# Fitting a minibinder to an actinomycete acetyltransferase

A tryptophan stands out among the arginines, acidic residues and hydrophobic side chains that make up the binding site on this target, an acetyltransferase from Actinomycetes. The binder is a 64-residue minibinder with an N-terminal loop and three helices. All structures and changes in binding described here are computed, and none has been checked by measurement.

Target sequence: MSTDPTTVLTTGRLAVRRWRAGDRERAFDLYSRTEVTRWLGRSRTLEQLVEADALIERFRTRSADPRYGVWAVERRDTGVVAGSVLLVPIPDGGGEVEVGWHFHPDSWGHGFATEAARAAAAKGFADGLAEIYAVTHPDNHASQAVCRRLGMTALGRTDRWYGTELAAFRLAAPR

Starting binder: YGGGAAMISDEQWDAFRKLARYPDDVLDPDKVTDPELKRKLELLLRYFSRDEIRRIREIVKAAL

Each trial makes one or more replacements in the template, the best design so far.

## Trial 1: I59R

Is predicted binding preserved, improved, or reduced following I59R? Reduced. Ile59, on the binder's third helix, rests against target Asp53, Ala54 and Glu57. Arginine keeps the first two contacts, loses Glu57 and forms no salt bridge with either acid. Binder Gly2 also loses its backbone hydrogen bond to target Glu98. Placing opposite charges near each other does not guarantee that they pair.

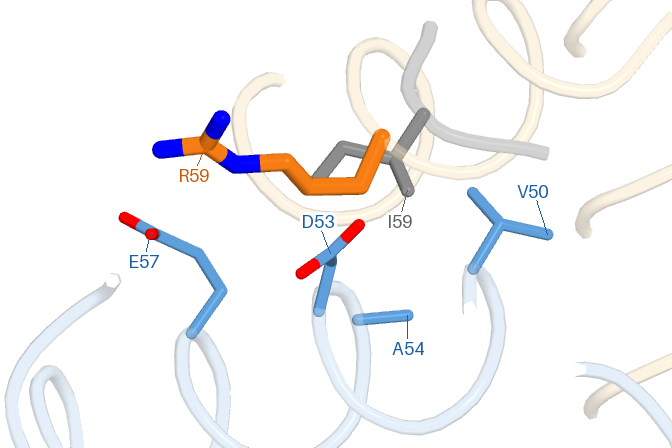
I59R beside target Asp53, Ala54 and Glu57, with the old side chain gray, the new one orange and target residues blue. The close-ups each come from a single predicted structure, whose polar contacts are dashed; only those that persist from model to model count as bonds in the text.

## Trial 2: I59V

Is the I59V variant predicted to bind more tightly than the template? No; binding is weaker. Valine, one carbon smaller, still meets target Asp53 and Ala54 but not Glu57, and binder Arg55 loses its hydrogen bond to target Thr61. Both replacements so far give up packing between this position and Glu57, which suggests that the contact matters.

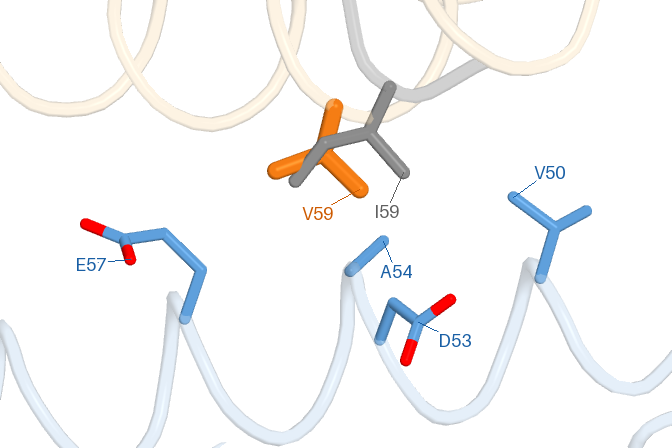
I59V with target Val50, Asp53, Ala54 and Glu57.

## Trial 3: A5L

Is A5L a help, a hindrance, or neither for predicted binding? A hindrance. In the binder's N-terminal loop, Ala5 touches target Pro91, and its backbone bonds to Arg62. Leucine keeps Pro91, adds target Tyr162 and moves the bond to Arg58, while binder Met7 loses target Phe59. The extra bulk may push the loop out of place.

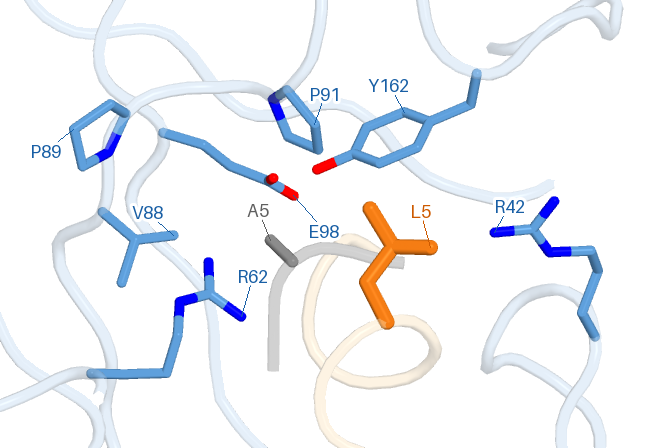
A5L near target Arg62, Pro91 and Tyr162.

## Trial 4: D10E

Does D10E preserve, improve, or reduce modelled binding? It preserves it. Asp10, on the binder's first helix, lies against target Arg44 and forms a salt bridge with it. The longer glutamate does the same, so either acid seems to serve. The template keeps Asp10.

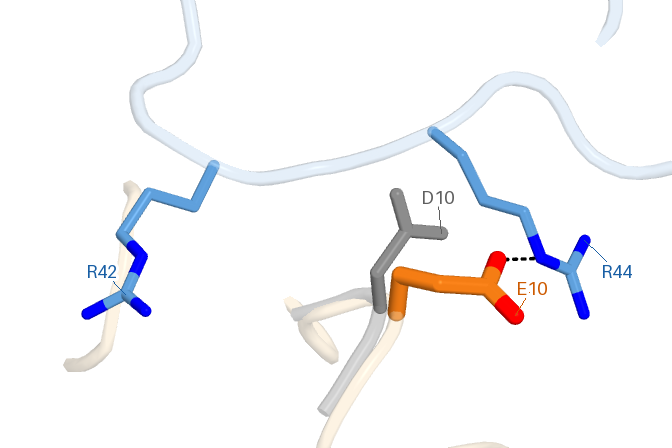
D10E beside target Arg42 and Arg44.

## Trial 5: V60F

Is the V60F variant expected to bind more tightly than the template? Yes, it is. Val60, on the binder's third helix, has no steady contact with the target. Phenylalanine reaches Val50, Glu51 and Ala54 on a target helix, probably covering surface that valine is too short to bury. Binder Trp13 also gains target Leu46, although Ile59 lets go of Ala54. V60F enters the template.

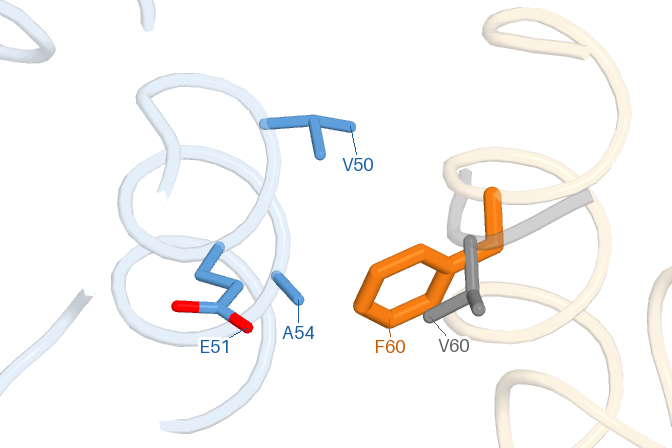
V60F with target Val50, Glu51 and Ala54.

## Trial 6: E52I/I59N

What is the computed verdict on E52I/I59N: help, hindrance, or neither? A hindrance. On the binder's third helix, Glu52 forms a salt bridge with target Arg58 and touches Thr61. Isoleucine cannot pair with a charge and lies instead against target Asp53, Ala54 and Glu57. Binder position 59, now asparagine, moves from Asp53 and Glu57 to target Gln48 and Val50, and binder Asp10 loses its bridge to Arg44. The helix appears to slide along the target, though neither replacement can be blamed alone.

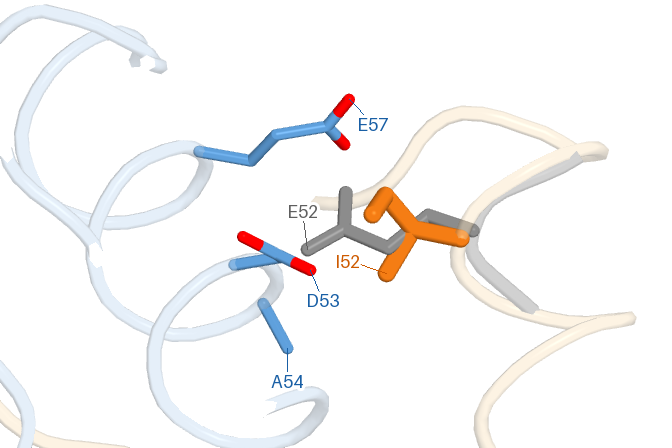
E52I near target Asp53, Ala54 and Glu57, with the old binder laid onto the new pose.

## Trial 7: S9T

Is predicted binding preserved, improved, or reduced following S9T? Preserved. Ser9, just before the binder's first helix, leans on target Arg42, whereas the branched threonine only grazes it. That contact seems to contribute little, and the template is unchanged.

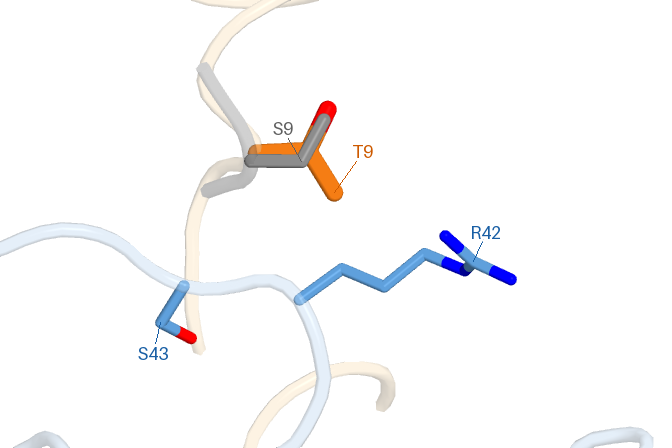
S9T beside target Arg42 and Ser43.

## Trial 8: G2Y/D24E

Does G2Y/D24E tighten modelled binding? No, it is essentially unchanged. Binder Gly2 offers a backbone hydrogen bond to target Glu98. Tyr2 instead pairs its backbone with target Gly41 and Val135 and nestles against Tyr162, Thr164 and Leu166. Binder Tyr1 gives up Gly41 and Val135 for target Leu86 and Glu98, so one tyrosine largely seems to stand in for another. Binder loop position 24 has no lasting target contact with either acid. Neither replacement is kept.

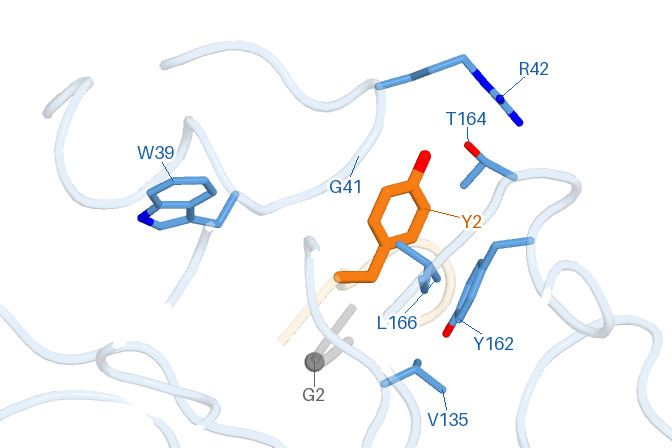
G2Y among target Gly41, Val135, Tyr162 and Leu166, with the old binder laid onto the new pose.

## Trial 9: M7Y/I8N

Is M7Y/I8N expected to help binding, hinder it, or do neither? It hinders it severely. In the binder's loop, Met7 sits in a mostly hydrophobic pocket of target Tyr31, Leu40, Ser43, Leu55 and Phe59, and Ile8 also meets Leu55. Tyrosine and asparagine merely brush the surface, and binder Tyr1 loses its backbone bond to target Val135. The more polar pair probably removes a hydrophobic anchor, although the share of each replacement is unknown.

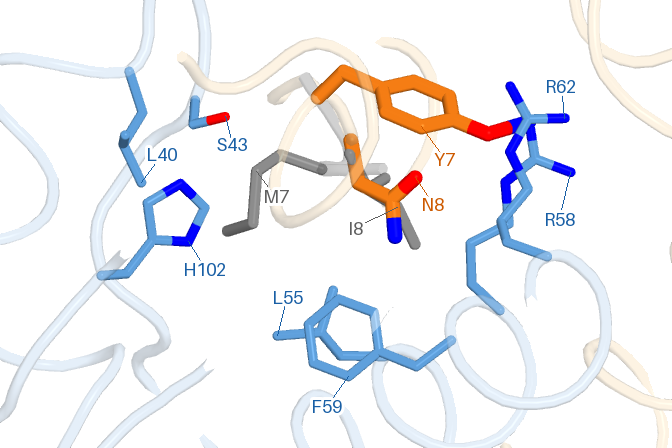
M7Y/I8N with target Leu40, Ser43, Leu55, Arg58 and Phe59.

## Trial 10: G2S

Following G2S, is computed binding preserved, improved, or reduced? Preserved. Serine retains the binder loop's backbone bond to target Glu98, touches Leu86 and adds a hydrogen bond to His102. The new bond may only repay the cost of taking a hydroxyl out of water. Gly2 stays.

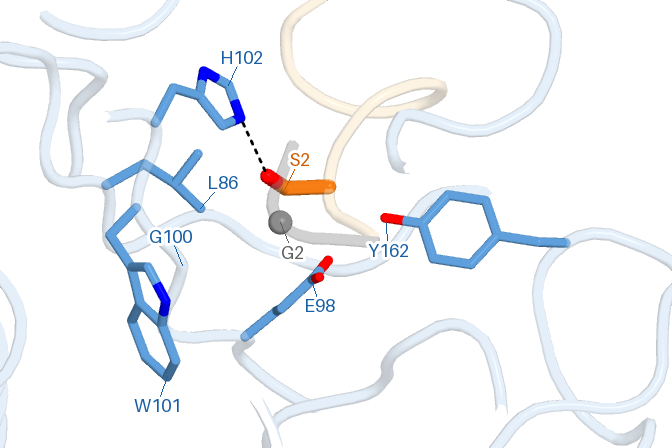
G2S near target Leu86, Glu98 and His102.

## Trial 11: M7F

Is the M7F variant predicted to bind more tightly than the template? No; binding is weaker. Phenylalanine keeps target Tyr31, Leu55 and Phe59 and adds His102, but loses Leu40 and Ser43. A new contact between binder Ile8 and target Ala54 does not compensate. Being hydrophobic is apparently not enough here, and flexible methionine may follow the pocket's shape better than a rigid ring.

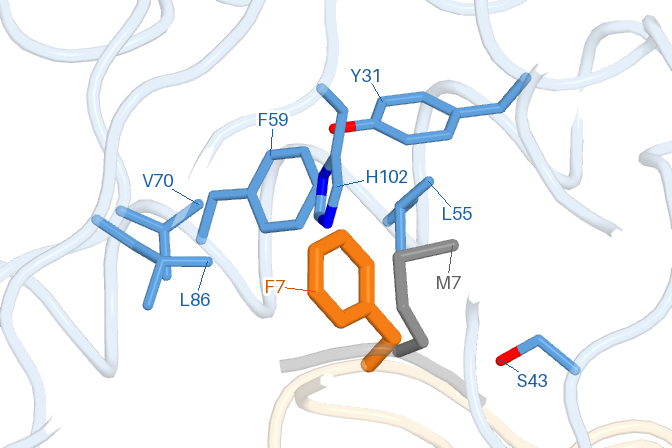
M7F among target Tyr31, Ser43, Leu55, Phe59 and His102.

## Trial 12: W13M

Is W13M a help, a hindrance, or neither for modelled binding? A help. Trp13, on the binder's first helix, touches target Arg44, Leu46, Glu51 and Ala54, while methionine keeps only Glu51. Nearby, binder Ile8 gains packing against Ala54, and binder Arg17 against Glu51. Removing the large ring may let these neighbours settle, since the residue's own contacts do not explain the gain. W13M joins V60F in the template.

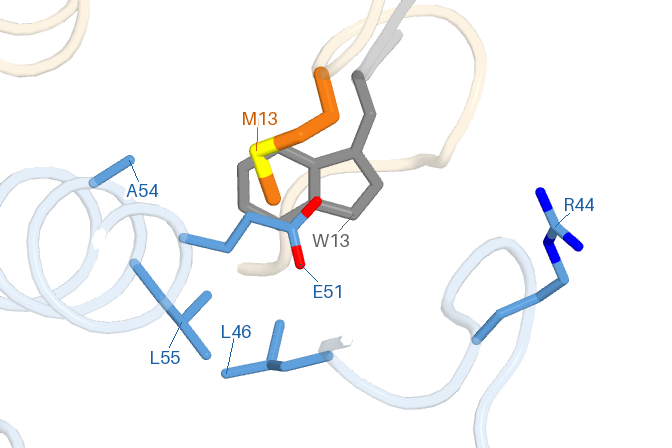
W13M with target Arg44, Leu46, Glu51 and Ala54.

## Trial 13: F60Y

Does F60Y preserve, improve, or reduce predicted binding? It reduces it. On the binder's third helix, both rings cover target Val50, Glu51 and Ala54. With tyrosine, however, binder Arg17 loses its hydrogen bond to target Gln48 and its packing against Glu51. The added hydroxyl may disturb that neighbour or be costly to bury.

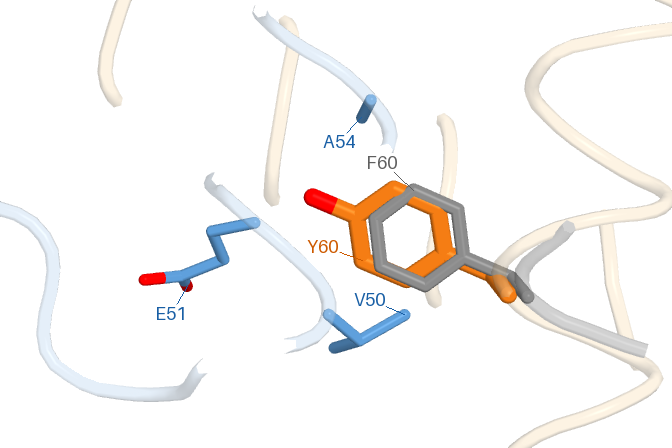
F60Y beside target Val50, Glu51 and Ala54.

## Trial 14: G3R

Is the G3R variant expected to bind more tightly? No, binding is essentially unchanged. Gly3, in the binder's loop, only skims target Tyr162, and arginine puts a positive charge near target Arg42. Binder Tyr1 gains target Leu40 but loses its backbone bond to Val135, and binder Ser9 leaves Arg42. Water may screen the like charges. The template keeps Gly3.

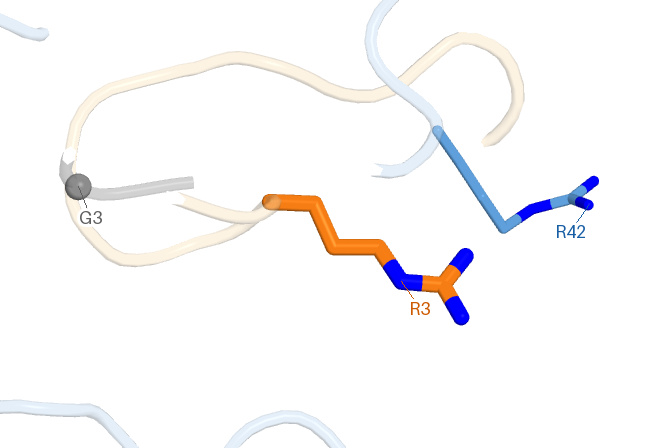
G3R near target Arg42, with the old binder laid onto the new pose.

## Trial 15: A5S

What is the predicted verdict on A5S: help, hindrance, or neither? Neither, really. Serine keeps alanine's contact with target Pro91 and its backbone bond to Arg58, and adds hydrogen bonds to Arg62. The binder's loop seems to accept a small polar side chain here without profiting from it, and the replacement is not kept.

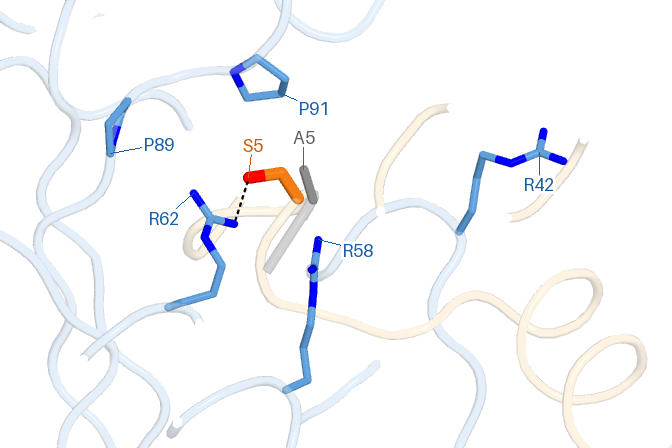
A5S with target Arg58, Arg62 and Pro91.

## Trial 16: A6L

Is modelled binding preserved, improved, or reduced following A6L? Preserved. Ala6 makes only glancing contacts from the binder's loop, while leucine presses against target Arg62, Leu86 and Val88. The loop gains backbone bonds to target Leu40 and Arg58 but loses one to Val135, along with contacts at Ser43 and Arg42. These changes plausibly cancel, and Ala6 stays.

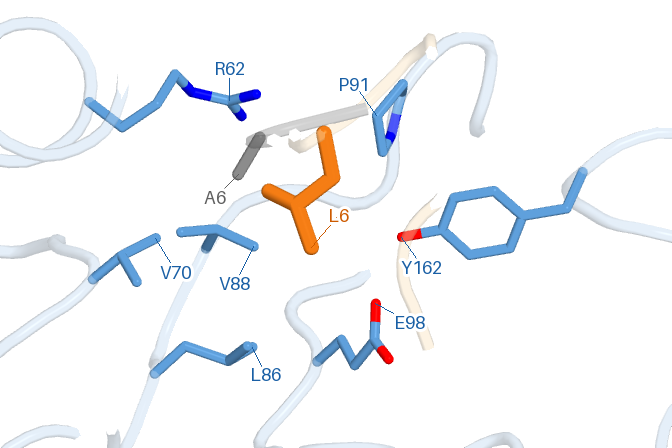
A6L near target Arg62, Leu86 and Val88.

## Trial 17: A5G/R17Y

Is the A5G/R17Y variant computed to bind more tightly than the template? Yes, it is. Binder Gly5 gives up target Pro91 but keeps the backbone bond to Arg58. Its neighbour Gly4 gains backbone bonds to target Arg62 and Glu98, perhaps because the loop bends more freely. On the binder's first helix, Arg17 has a salt bridge to target Glu51 and a hydrogen bond to Gln48. Tyrosine trades these for a hydrogen bond to Glu51 and still lies against it. Both replacements enter the template, and the credit cannot be divided.

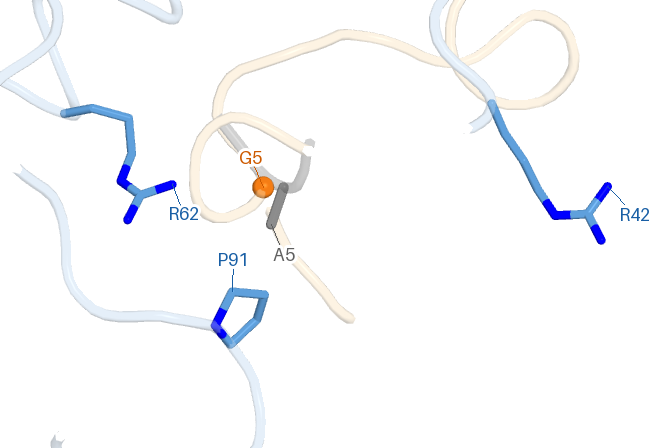
A5G with target Arg42, Arg62 and Pro91.

## Trial 18: G5Y

Is G5Y a help, a hindrance, or neither for predicted binding? A hindrance. Tyrosine keeps the backbone bond to target Arg58 and adds packing against Pro91 and Tyr162, but binder Gly4 loses its backbone bonds to Arg62, Glu98 and Tyr162. Like leucine earlier, a large residue here seems to gain contacts at its neighbours' expense.

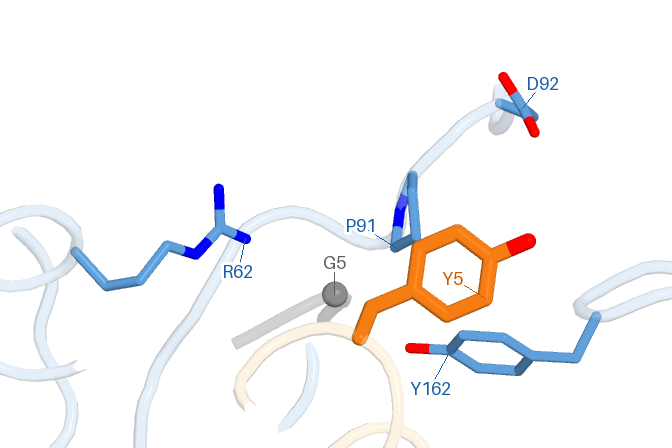
G5Y beside target Arg62, Pro91, Asp92 and Tyr162.

## Trial 19: G2W/M7D

Does G2W/M7D tighten modelled binding? No; binding is weaker. Where binder Gly2 hardly reaches target Tyr162, tryptophan meets Gly41, His137, Tyr162, Thr164 and Leu166 and bonds to the Val135 backbone. Binder Tyr1 shifts to target Leu40, Gly100 and His102. Binder Asp7 touches and hydrogen-bonds to target Ser43 but abandons Tyr31, Leu55 and Phe59. Emptying that hydrophobic pocket is a likely cause, although the two replacements are not tested apart.

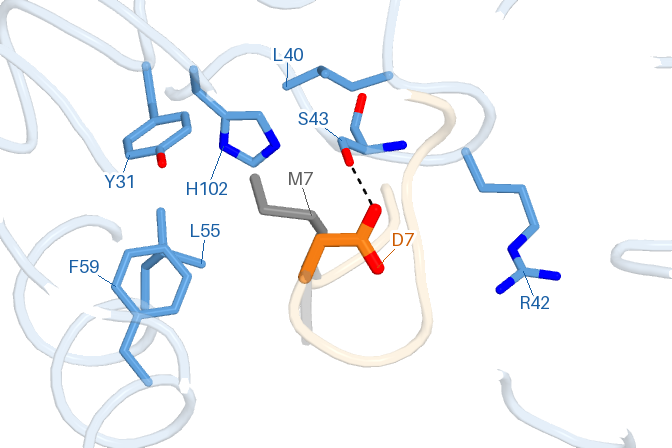
M7D among target Tyr31, Ser43, Leu55 and Phe59.

## The resulting design

The best design is the template from trial 17. It carries A5G/W13M/R17Y/V60F and is predicted to bind far better than the starting binder.

Final sequence: YGGGGAMISDEQMDAFYKLARYPDDVLDPDKVTDPELKRKLELLLRYFSRDEIRRIREIFKAAL

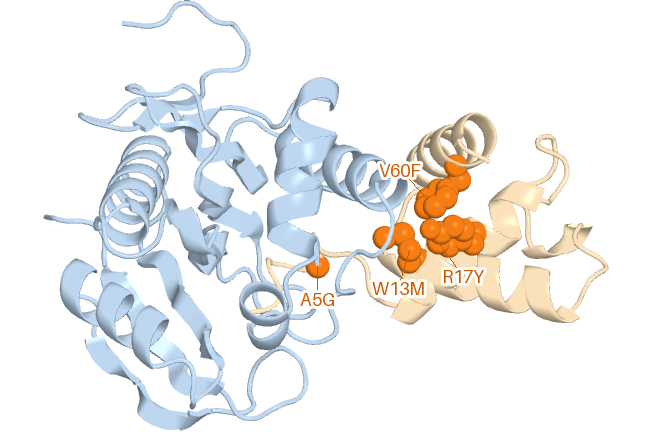
The whole final complex, with the target pale blue, the binder pale orange and side chains that differ from the start as orange spheres.

## What this target wants from a binder

In the binder's N-terminal loop, the predictions favor methionine at position 7, fitted against target Tyr31, Leu55 and Phe59, with hydrophobic Ile8 beside it. They favor a small residue at position 5, where the loop's backbone runs close to target Arg58 and Arg62. Binder Tyr1 occupies the patch around target Val135 and Tyr162, though it is never itself replaced. Larger side chains at binder positions 2, 3, 6 and 9 bring no evident gain.

Along the target helix from Val50 to Thr61, the predictions favor a binder with phenylalanine at 60, isoleucine at 59 and methionine at 13. Tyrosine at 17 is supported only together with Gly5. The best design also keeps acids at binder positions 10 and 52, paired with target Arg44 and Arg58.

The predictions argue against bulk at binder position 5, a ring or probably a charge at 7, a shorter or charged residue at 59, and a hydroxyl on the ring at 60. Overall, they favor side chains that fit the surface while leaving their neighbours room to reach the target.